The target is a blue (type 1) copper domain-containing protein from Chitinophagaceae.

Target sequence, possibly a single domain of the protein: MKFSIGSLTVSSGTTVTWINDDDMAHTVTADDNSFNSGSLKKGDSYKHTFSGAGTYPYHCTFHPTMKANVVVSY

Starting antibody Fv, with heavy (H:) and light (L:) chains each numbered sequentially: VH: QVQLVQSGAEVKKPGASVKVSCKASGYTFTDLAINWVRQAPGQGLEWMGDISPLMGYTQYDKKFQGRVTMTRDTSISTAYMELSRLRSDDTAVYYCARFSDEDEDTMAMAVWGQGTTVTVSS VL: DIQMTQSPSFLSASVGDRVTITCRASQGISDDLAWYQQKPEKAPKRLIYAADTLQSGVPSRFSGSGSGTEFTLTISSLQPEDFATYYCQQAYIAPYTFGQGTKLEIK

Here is the predicted structure of the unmutated complex.
Amino acid sequence: MKFSIGSLTVSSGTTVTWINDDDMAHTVTADDNSFNSGSLKKGDSYKHTFSGAGTYPYHCTFHPTMKANVVVSY
Amino acid sequence: QVQLVQSGAEVKKPGASVKVSCKASGYTFTDLAINWVRQAPGQGLEWMGDISPLMGYTQYDKKFQGRVTMTRDTSISTAYMELSRLRSDDTAVYYCARFSDEDEDTMAMAVWGQGTTVTVSS
Amino acid sequence: DIQMTQSPSFLSASVGDRVTITCRASQGISDDLAWYQQKPEKAPKRLIYAADTLQSGVPSRFSGSGSGTEFTLTISSLQPEDFATYYCQQAYIAPYTFGQGTKLEIK
């Protein structure tokens, strides 16, 4: 159980899509709580558009060891 | 057996703080989040927040943001909830509750502490 | 935030009756709905999770159904020990809000 990409770099204004391919439910929850997918079942997806430059760490609320980040550049 | 055992009843004056503890046993403490739920006398259940013990991530209901702090000490498998600037309407029973078993993929609260009564009175 | 609305708020019924409590979410929550029973001065007890999955050790007279925004808890043949307050809770997205409760009185 882990996010398939531990660190993803995108440009400002990019929409990132997460898809849960796992049999277990997961969330995409920002460490600062600025975004939260809610519970994603197998086959569900979540989209978030990143507008500000910076690093956005996130984790799964259900599985505390699952974590990754999105790096947003200008 | 999986247990959550909470600290004893507290009586506080308005403006004070209270810190309630929740000691976990019977499972690996860092595997599952601890939720805090309160219930005012004669009222329903109110979710306050949770803590994911491994890294210490927290989520709070906006109602308590700025007054609540949830922490943990992994060396003694204990979660804490501290509520500051207490007022009389903070009088309630405070529960800790664990999310589901490691095998379950739902975030419903399977295991509950016995509750801690906090009374705020002048 | 997702509002959870239970109905009825109060219910009086006889031993042996079939009772149904409903819970409505202000937006879709998939099947991430749990039901709890609470007796006076006791911690809540989980009866059902994932909308329709019965907790181990809970009598089979309890059942749950629904998905999305509308959910029900059914007690097929009410027993004296079922006197309690019942709560639903969405477990989809924080804050994990509860319904206001349904107090069930046994005649």

All structures and binding effects here were predicted, so experiments might show something different.

## Mutant 1

After H:Tyr57Phe + H:Gln59Asp + L:Tyr92Asp, the binder was predicted to hold the target more loosely than the starting design did. Originally, H:Tyr57 lay against target Asp31 and His59, H:Gln59 hydrogen-bonded to target Asn36, and L:Tyr92 rested on target Gly38 and Ser39. The mutant could not be placed reliably, so its contacts were unknown, and no single edit could be blamed.

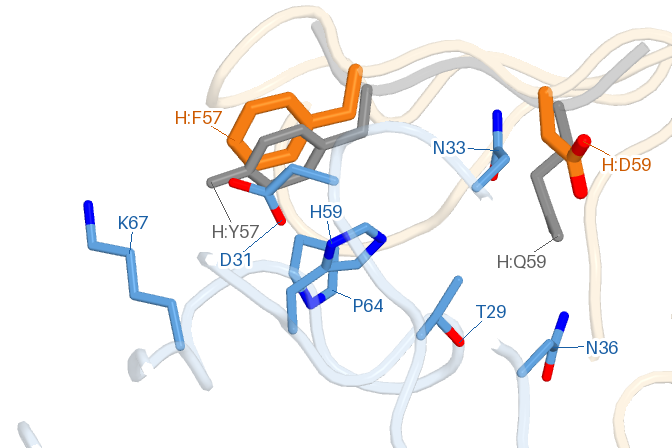
H:Tyr57Phe and H:Gln59Asp overlaid on the starting pose, with old side chains gray, new ones orange, and target residues, including Asp31, Asn36 and His59, blue. Each close-up shows one of several predicted models, with close polar atoms joined by dashes; some don't hold up in repeat predictions, and the text doesn't count them.

## Mutant 2

For H:Met55Ala + H:Met107Leu + L:Tyr92Lys, predicted affinity rose sharply over the start, making this the current lead. In CDR-H3, H:Leu107 packed against target Thr61 and Phe62, where methionine had engaged only Phe62. L:Lys92 gave up the tyrosine's packing but kept the backbone-to-backbone hydrogen bond with target Ser39, and its side chain also bonded to that backbone.

H:Ala55 lost a marginal contact with target Lys67, and H:Ser52 eased away from target Pro64. The new contacts plausibly outweighed these losses, though the edits' shares could not be separated.

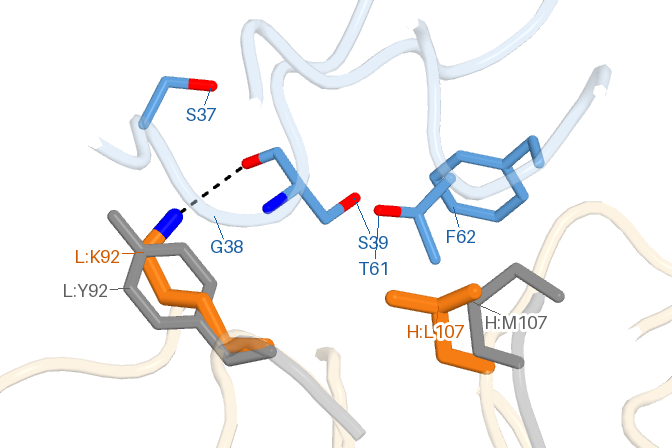
L:Tyr92Lys and H:Met107Leu with target Gly38, Ser39, Thr61 and Phe62.

## Mutant 3

The L:Tyr96Asn mutant was predicted to bind far less strongly than the current lead. The tyrosine had only grazed target Thr61, and the mutant's binding position was uncertain, so contacts did not explain the drop. The ring may have supported neighboring loops where the heavy and light chains meet.

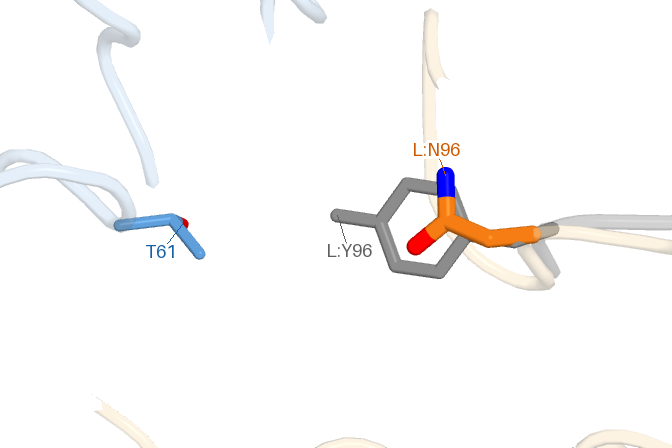
L:Tyr96Asn beside target Thr61.

## Mutant 4

Given H:Ser52Arg, the binder was expected to fall short of the current lead. Serine had only brushed target Pro64, whereas arginine packed against target His59 and hydrogen-bonded to it and to the Cys60 backbone. However, H:Gln59 lost its bond to target Asn36, suggesting that accommodating the long side chain cost more than it returned.

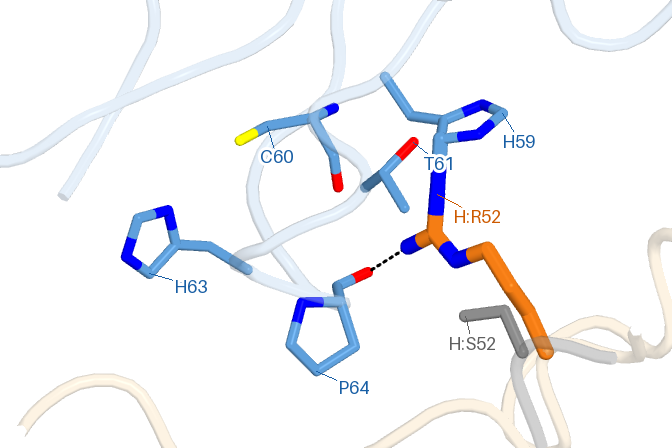
H:Ser52Arg near target His59, Cys60 and Pro64.

## Mutant 5

Against the target, H:Thr58Ile made for a far better predicted binder, which became the current lead. Both residues hydrogen-bonded to target Asn33 through their backbone, so the contacts left the gain unexplained. Isoleucine, branched like threonine but nonpolar, may have steadied CDR-H2 by packing within the antibody.

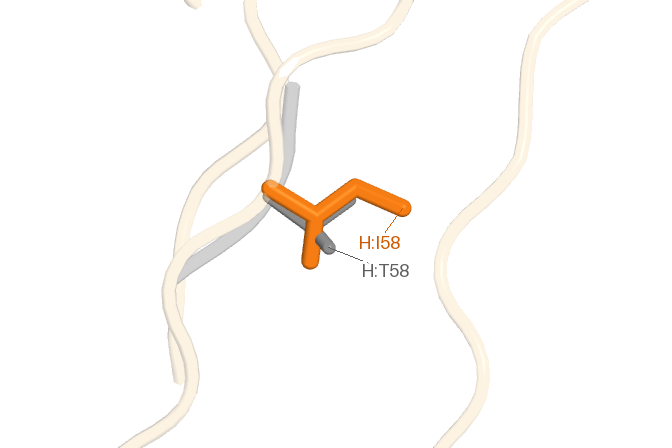
H:Thr58Ile, with no target residue close enough to draw.

## Mutant 6

In modelled binding, the H:Leu54Thr mutant was essentially unchanged, and the current lead stayed. Leucine's faint contact with target Thr65 disappeared, as did the bond from H:Gln59 to target Asn36. Meanwhile, H:Asp31 and H:Tyr57 settled against target Pro64, perhaps offsetting the loss.

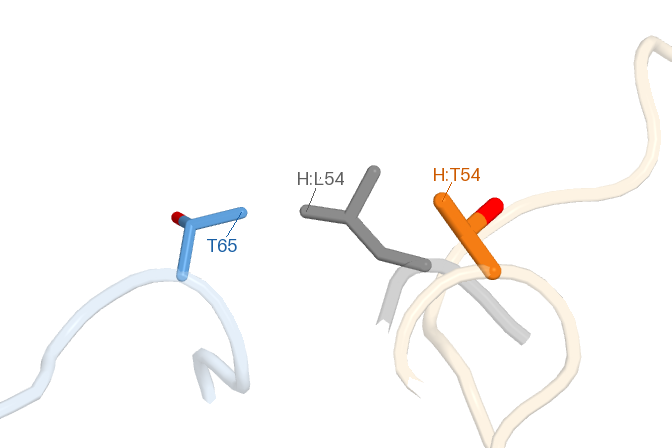
H:Leu54Thr beside target Thr65.

## Mutant 7

After H:Leu107Val, the computed grip on the target was much looser than the current lead's. Valine still met target Phe62 but no longer packed against Thr61. Methionine had also missed Thr61, which suggested that this spot needed leucine's combination of reach and branching, beyond hydrophobicity alone.

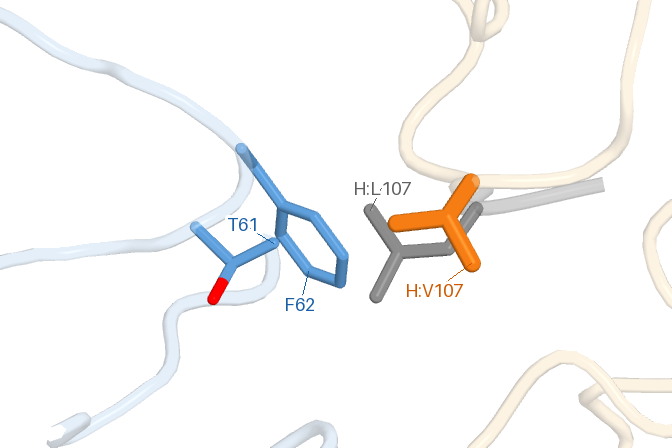
H:Leu107Val with target Thr61 and Phe62.

## Mutant 8

For L:Ile93Pro, predicted affinity fell far below that of the current lead. Isoleucine had lain against target Asn36 and Gly38, and no dependable structure of the mutant complex emerged. Proline restricts the backbone and may have distorted CDR-L3, where the adjacent L:Lys92 bonded to target Ser39.

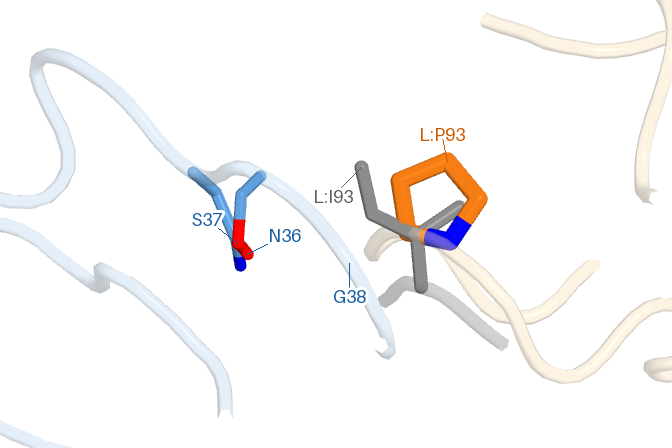
L:Ile93Pro near target Asn36, Ser37 and Gly38.

## Mutant 9

The H:Tyr57Gln mutant was computed to bind much less strongly than the current lead. Tyrosine had spanned target Asp31 and His59, while glutamine kept only His59. A broad, rigid ring probably covered this patch better than a narrow, flexible side chain could.

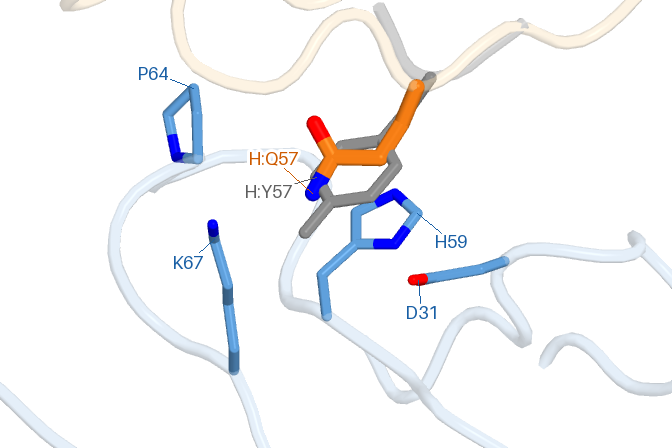
H:Tyr57Gln with target Asp31, His59, Pro64 and Lys67.

## Mutant 10

Given H:Tyr57Phe + H:Ile58Thr + L:Lys92Tyr, binding was expected to fall far short of the current lead's. H:Phe57 preserved the packing against target Asp31 and His59, and H:Thr58 kept the backbone bond to target Asn33. L:Tyr92 regained its packing but lacked lysine's extra bond to target Ser39. Reversing the favorable edit of mutant 5 likely contributed, so the result said little about phenylalanine itself.

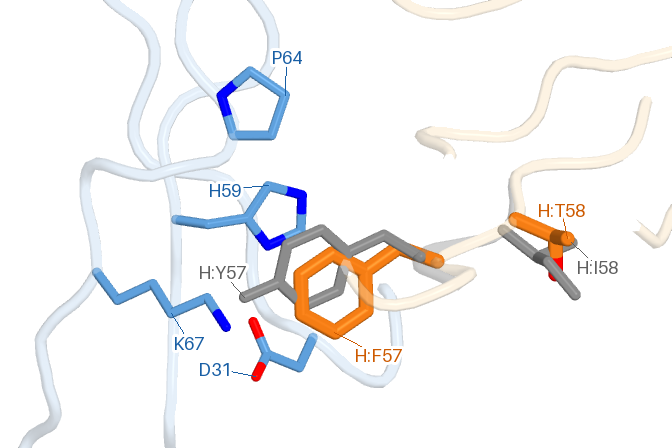
H:Tyr57Phe and H:Ile58Thr with target Asp31, His59, Pro64 and Lys67.

## Mutant 11

Against the target, H:Asp31Pro + H:Leu54Arg + H:Tyr57Arg made for a far worse predicted binder than the current lead. H:Arg57 kept the tyrosine's packing partners, adding a salt bridge to target Asp31 and hydrogen bonds to target His59 and the Pro64 backbone. H:Pro31, like the aspartate, only skimmed target Pro64, H:Arg54 found no stable partner, and H:Gln59 lost its bond to target Asn36. The added polar contacts apparently could not repay the combined cost of the edits.

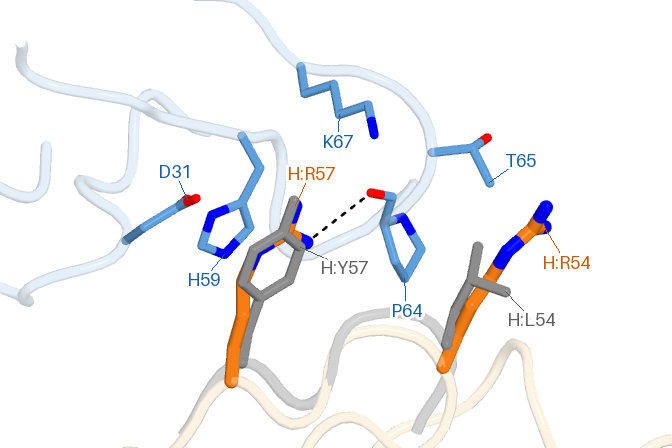
H:Tyr57Arg and H:Leu54Arg near target Asp31, His59, Pro64 and Thr65.

## Mutant 12

In predicted binding, H:Ile58Ser + H:Thr106Asp + L:Lys92Thr was severely impaired relative to the current lead. Before the edits, H:Ile58 and L:Lys92 had bonded to target Asn33 and Ser39 respectively, while H:Thr106 scarcely reached target Phe62. The new complex was too uncertain to interpret, although losing the isoleucine was a plausible contributor.

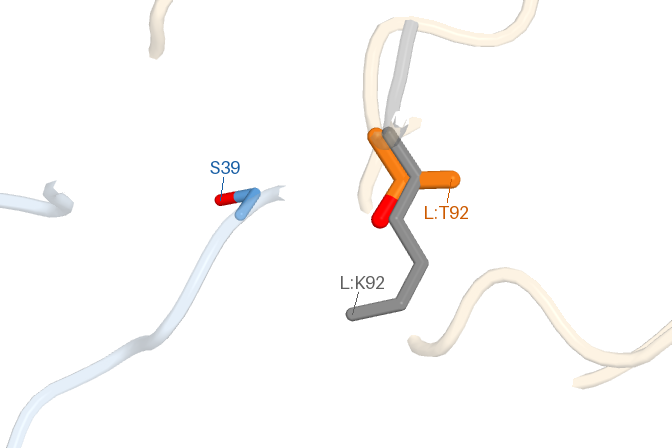
L:Lys92Thr beside target Ser39.

## Mutant 13

After H:Phe99Arg, the binder was predicted to hold the target more tightly, and it became the current lead. Phenylalanine had packed against target Thr61, whereas arginine lay against target Phe62 and hydrogen-bonded to its backbone. Arginine combines a nonpolar stem with a hydrogen-donating tip, which probably suited a loop offering both an aromatic ring and a backbone carbonyl.

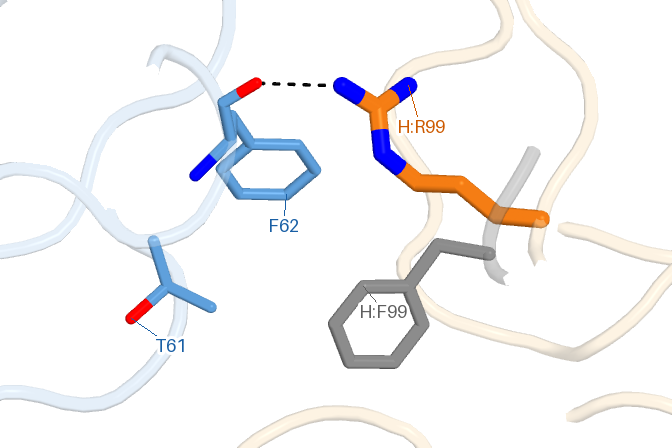
H:Phe99Arg with target Thr61 and Phe62.

## Mutant 14

For H:Tyr57Gly + H:Gln59Glu + L:Lys92His, computed affinity fell steeply relative to the current lead. Glycine removed the packing against target Asp31 and His59, and glutamate replaced the bond to target Asn36 with glancing contacts. Histidine rested on target Gly38 and Ser39, keeping the backbone bond but not lysine's extra one.

H:Ile58 also lost its bond to target Asn33, while H:Asp31 and H:Ser52 replaced H:Leu54 against target Pro64. Together, these changes suggested that CDR-H2 had shifted.

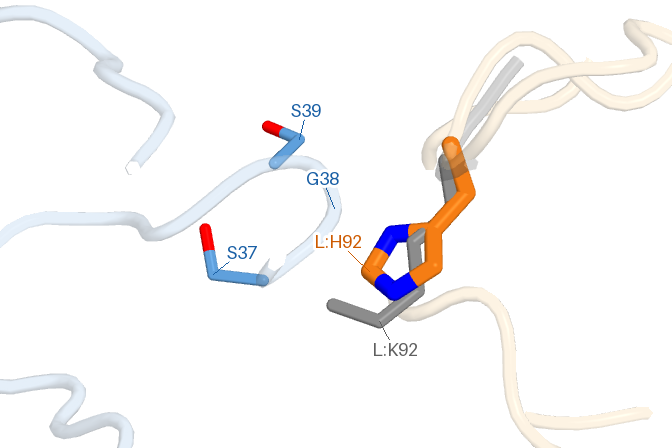
L:Lys92His near target Ser37, Gly38 and Ser39.

## Mutant 15

The L:Ile93Arg mutant was predicted to bind about as strongly as the current lead and was not carried forward. Arginine packed against target Asn36 and Gly38 just as isoleucine had. Its stem probably supplied similar surface, while its charge found no partner.

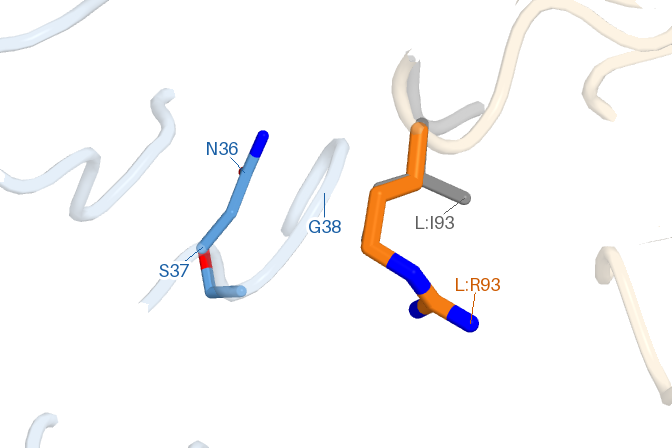
L:Ile93Arg near target Asn36, Ser37 and Gly38.

## What the predictions favored

The best design was mutant 13, predicted to bind far better than the start. It carried H:Met55Ala + H:Thr58Ile + H:Phe99Arg + H:Met107Leu + L:Tyr92Lys, and its interface was modelled with confidence.

Final sequence: VH: QVQLVQSGAEVKKPGASVKVSCKASGYTFTDLAINWVRQAPGQGLEWMGDISPLAGYIQYDKKFQGRVTMTRDTSISTAYMELSRLRSDDTAVYYCARRSDEDEDTLAMAVWGQGTTVTVSS VL: DIQMTQSPSFLSASVGDRVTITCRASQGISDDLAWYQQKPEKAPKRLIYAADTLQSGVPSRFSGSGSGTEFTLTISSLQPEDFATYYCQQAKIAPYTFGQGTKLEIK

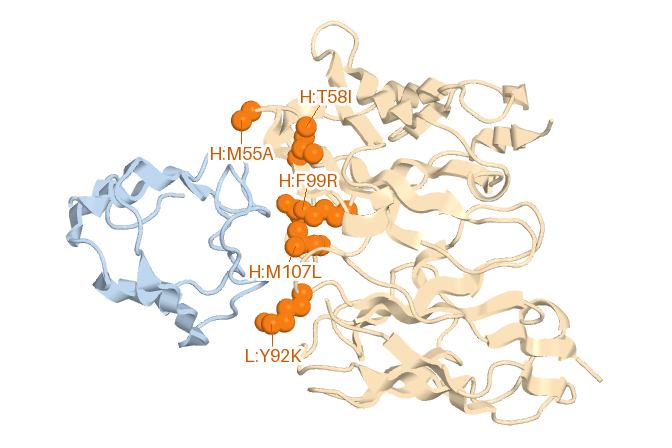
The final complex, with the target pale blue, the binder pale orange and the side chains that differ from the start as orange spheres.

At the target's Thr61 and Phe62 loop, the predictions favored leucine at H:107 to reach both residues and arginine at H:99 to combine packing with a bond to the backbone. In CDR-H2, they favored an aromatic ring at H:57 over target Asp31 and His59, nonpolar isoleucine at H:58, and a glutamine at H:59 bonded to target Asn36.

On the light chain, the best design used L:Lys92 to bond to the backbone of target Ser39, though this lysine was never tested alone. At L:93, isoleucine or arginine supplied the packing. Acidic residues that were never edited completed the site: L:Asp31 and L:Asp32 formed salt bridges with target Lys41, and H:Asp105 engaged target Met24, Ala25 and Lys41.

The predictions tolerated threonine at H:54 but disfavored valine at H:107, glutamine at H:57, arginine at H:52, proline at L:93 and asparagine at L:96. Overall, they favored adding contacts while keeping the existing hydrogen bonds and, by inference, the residues that held the loops in shape.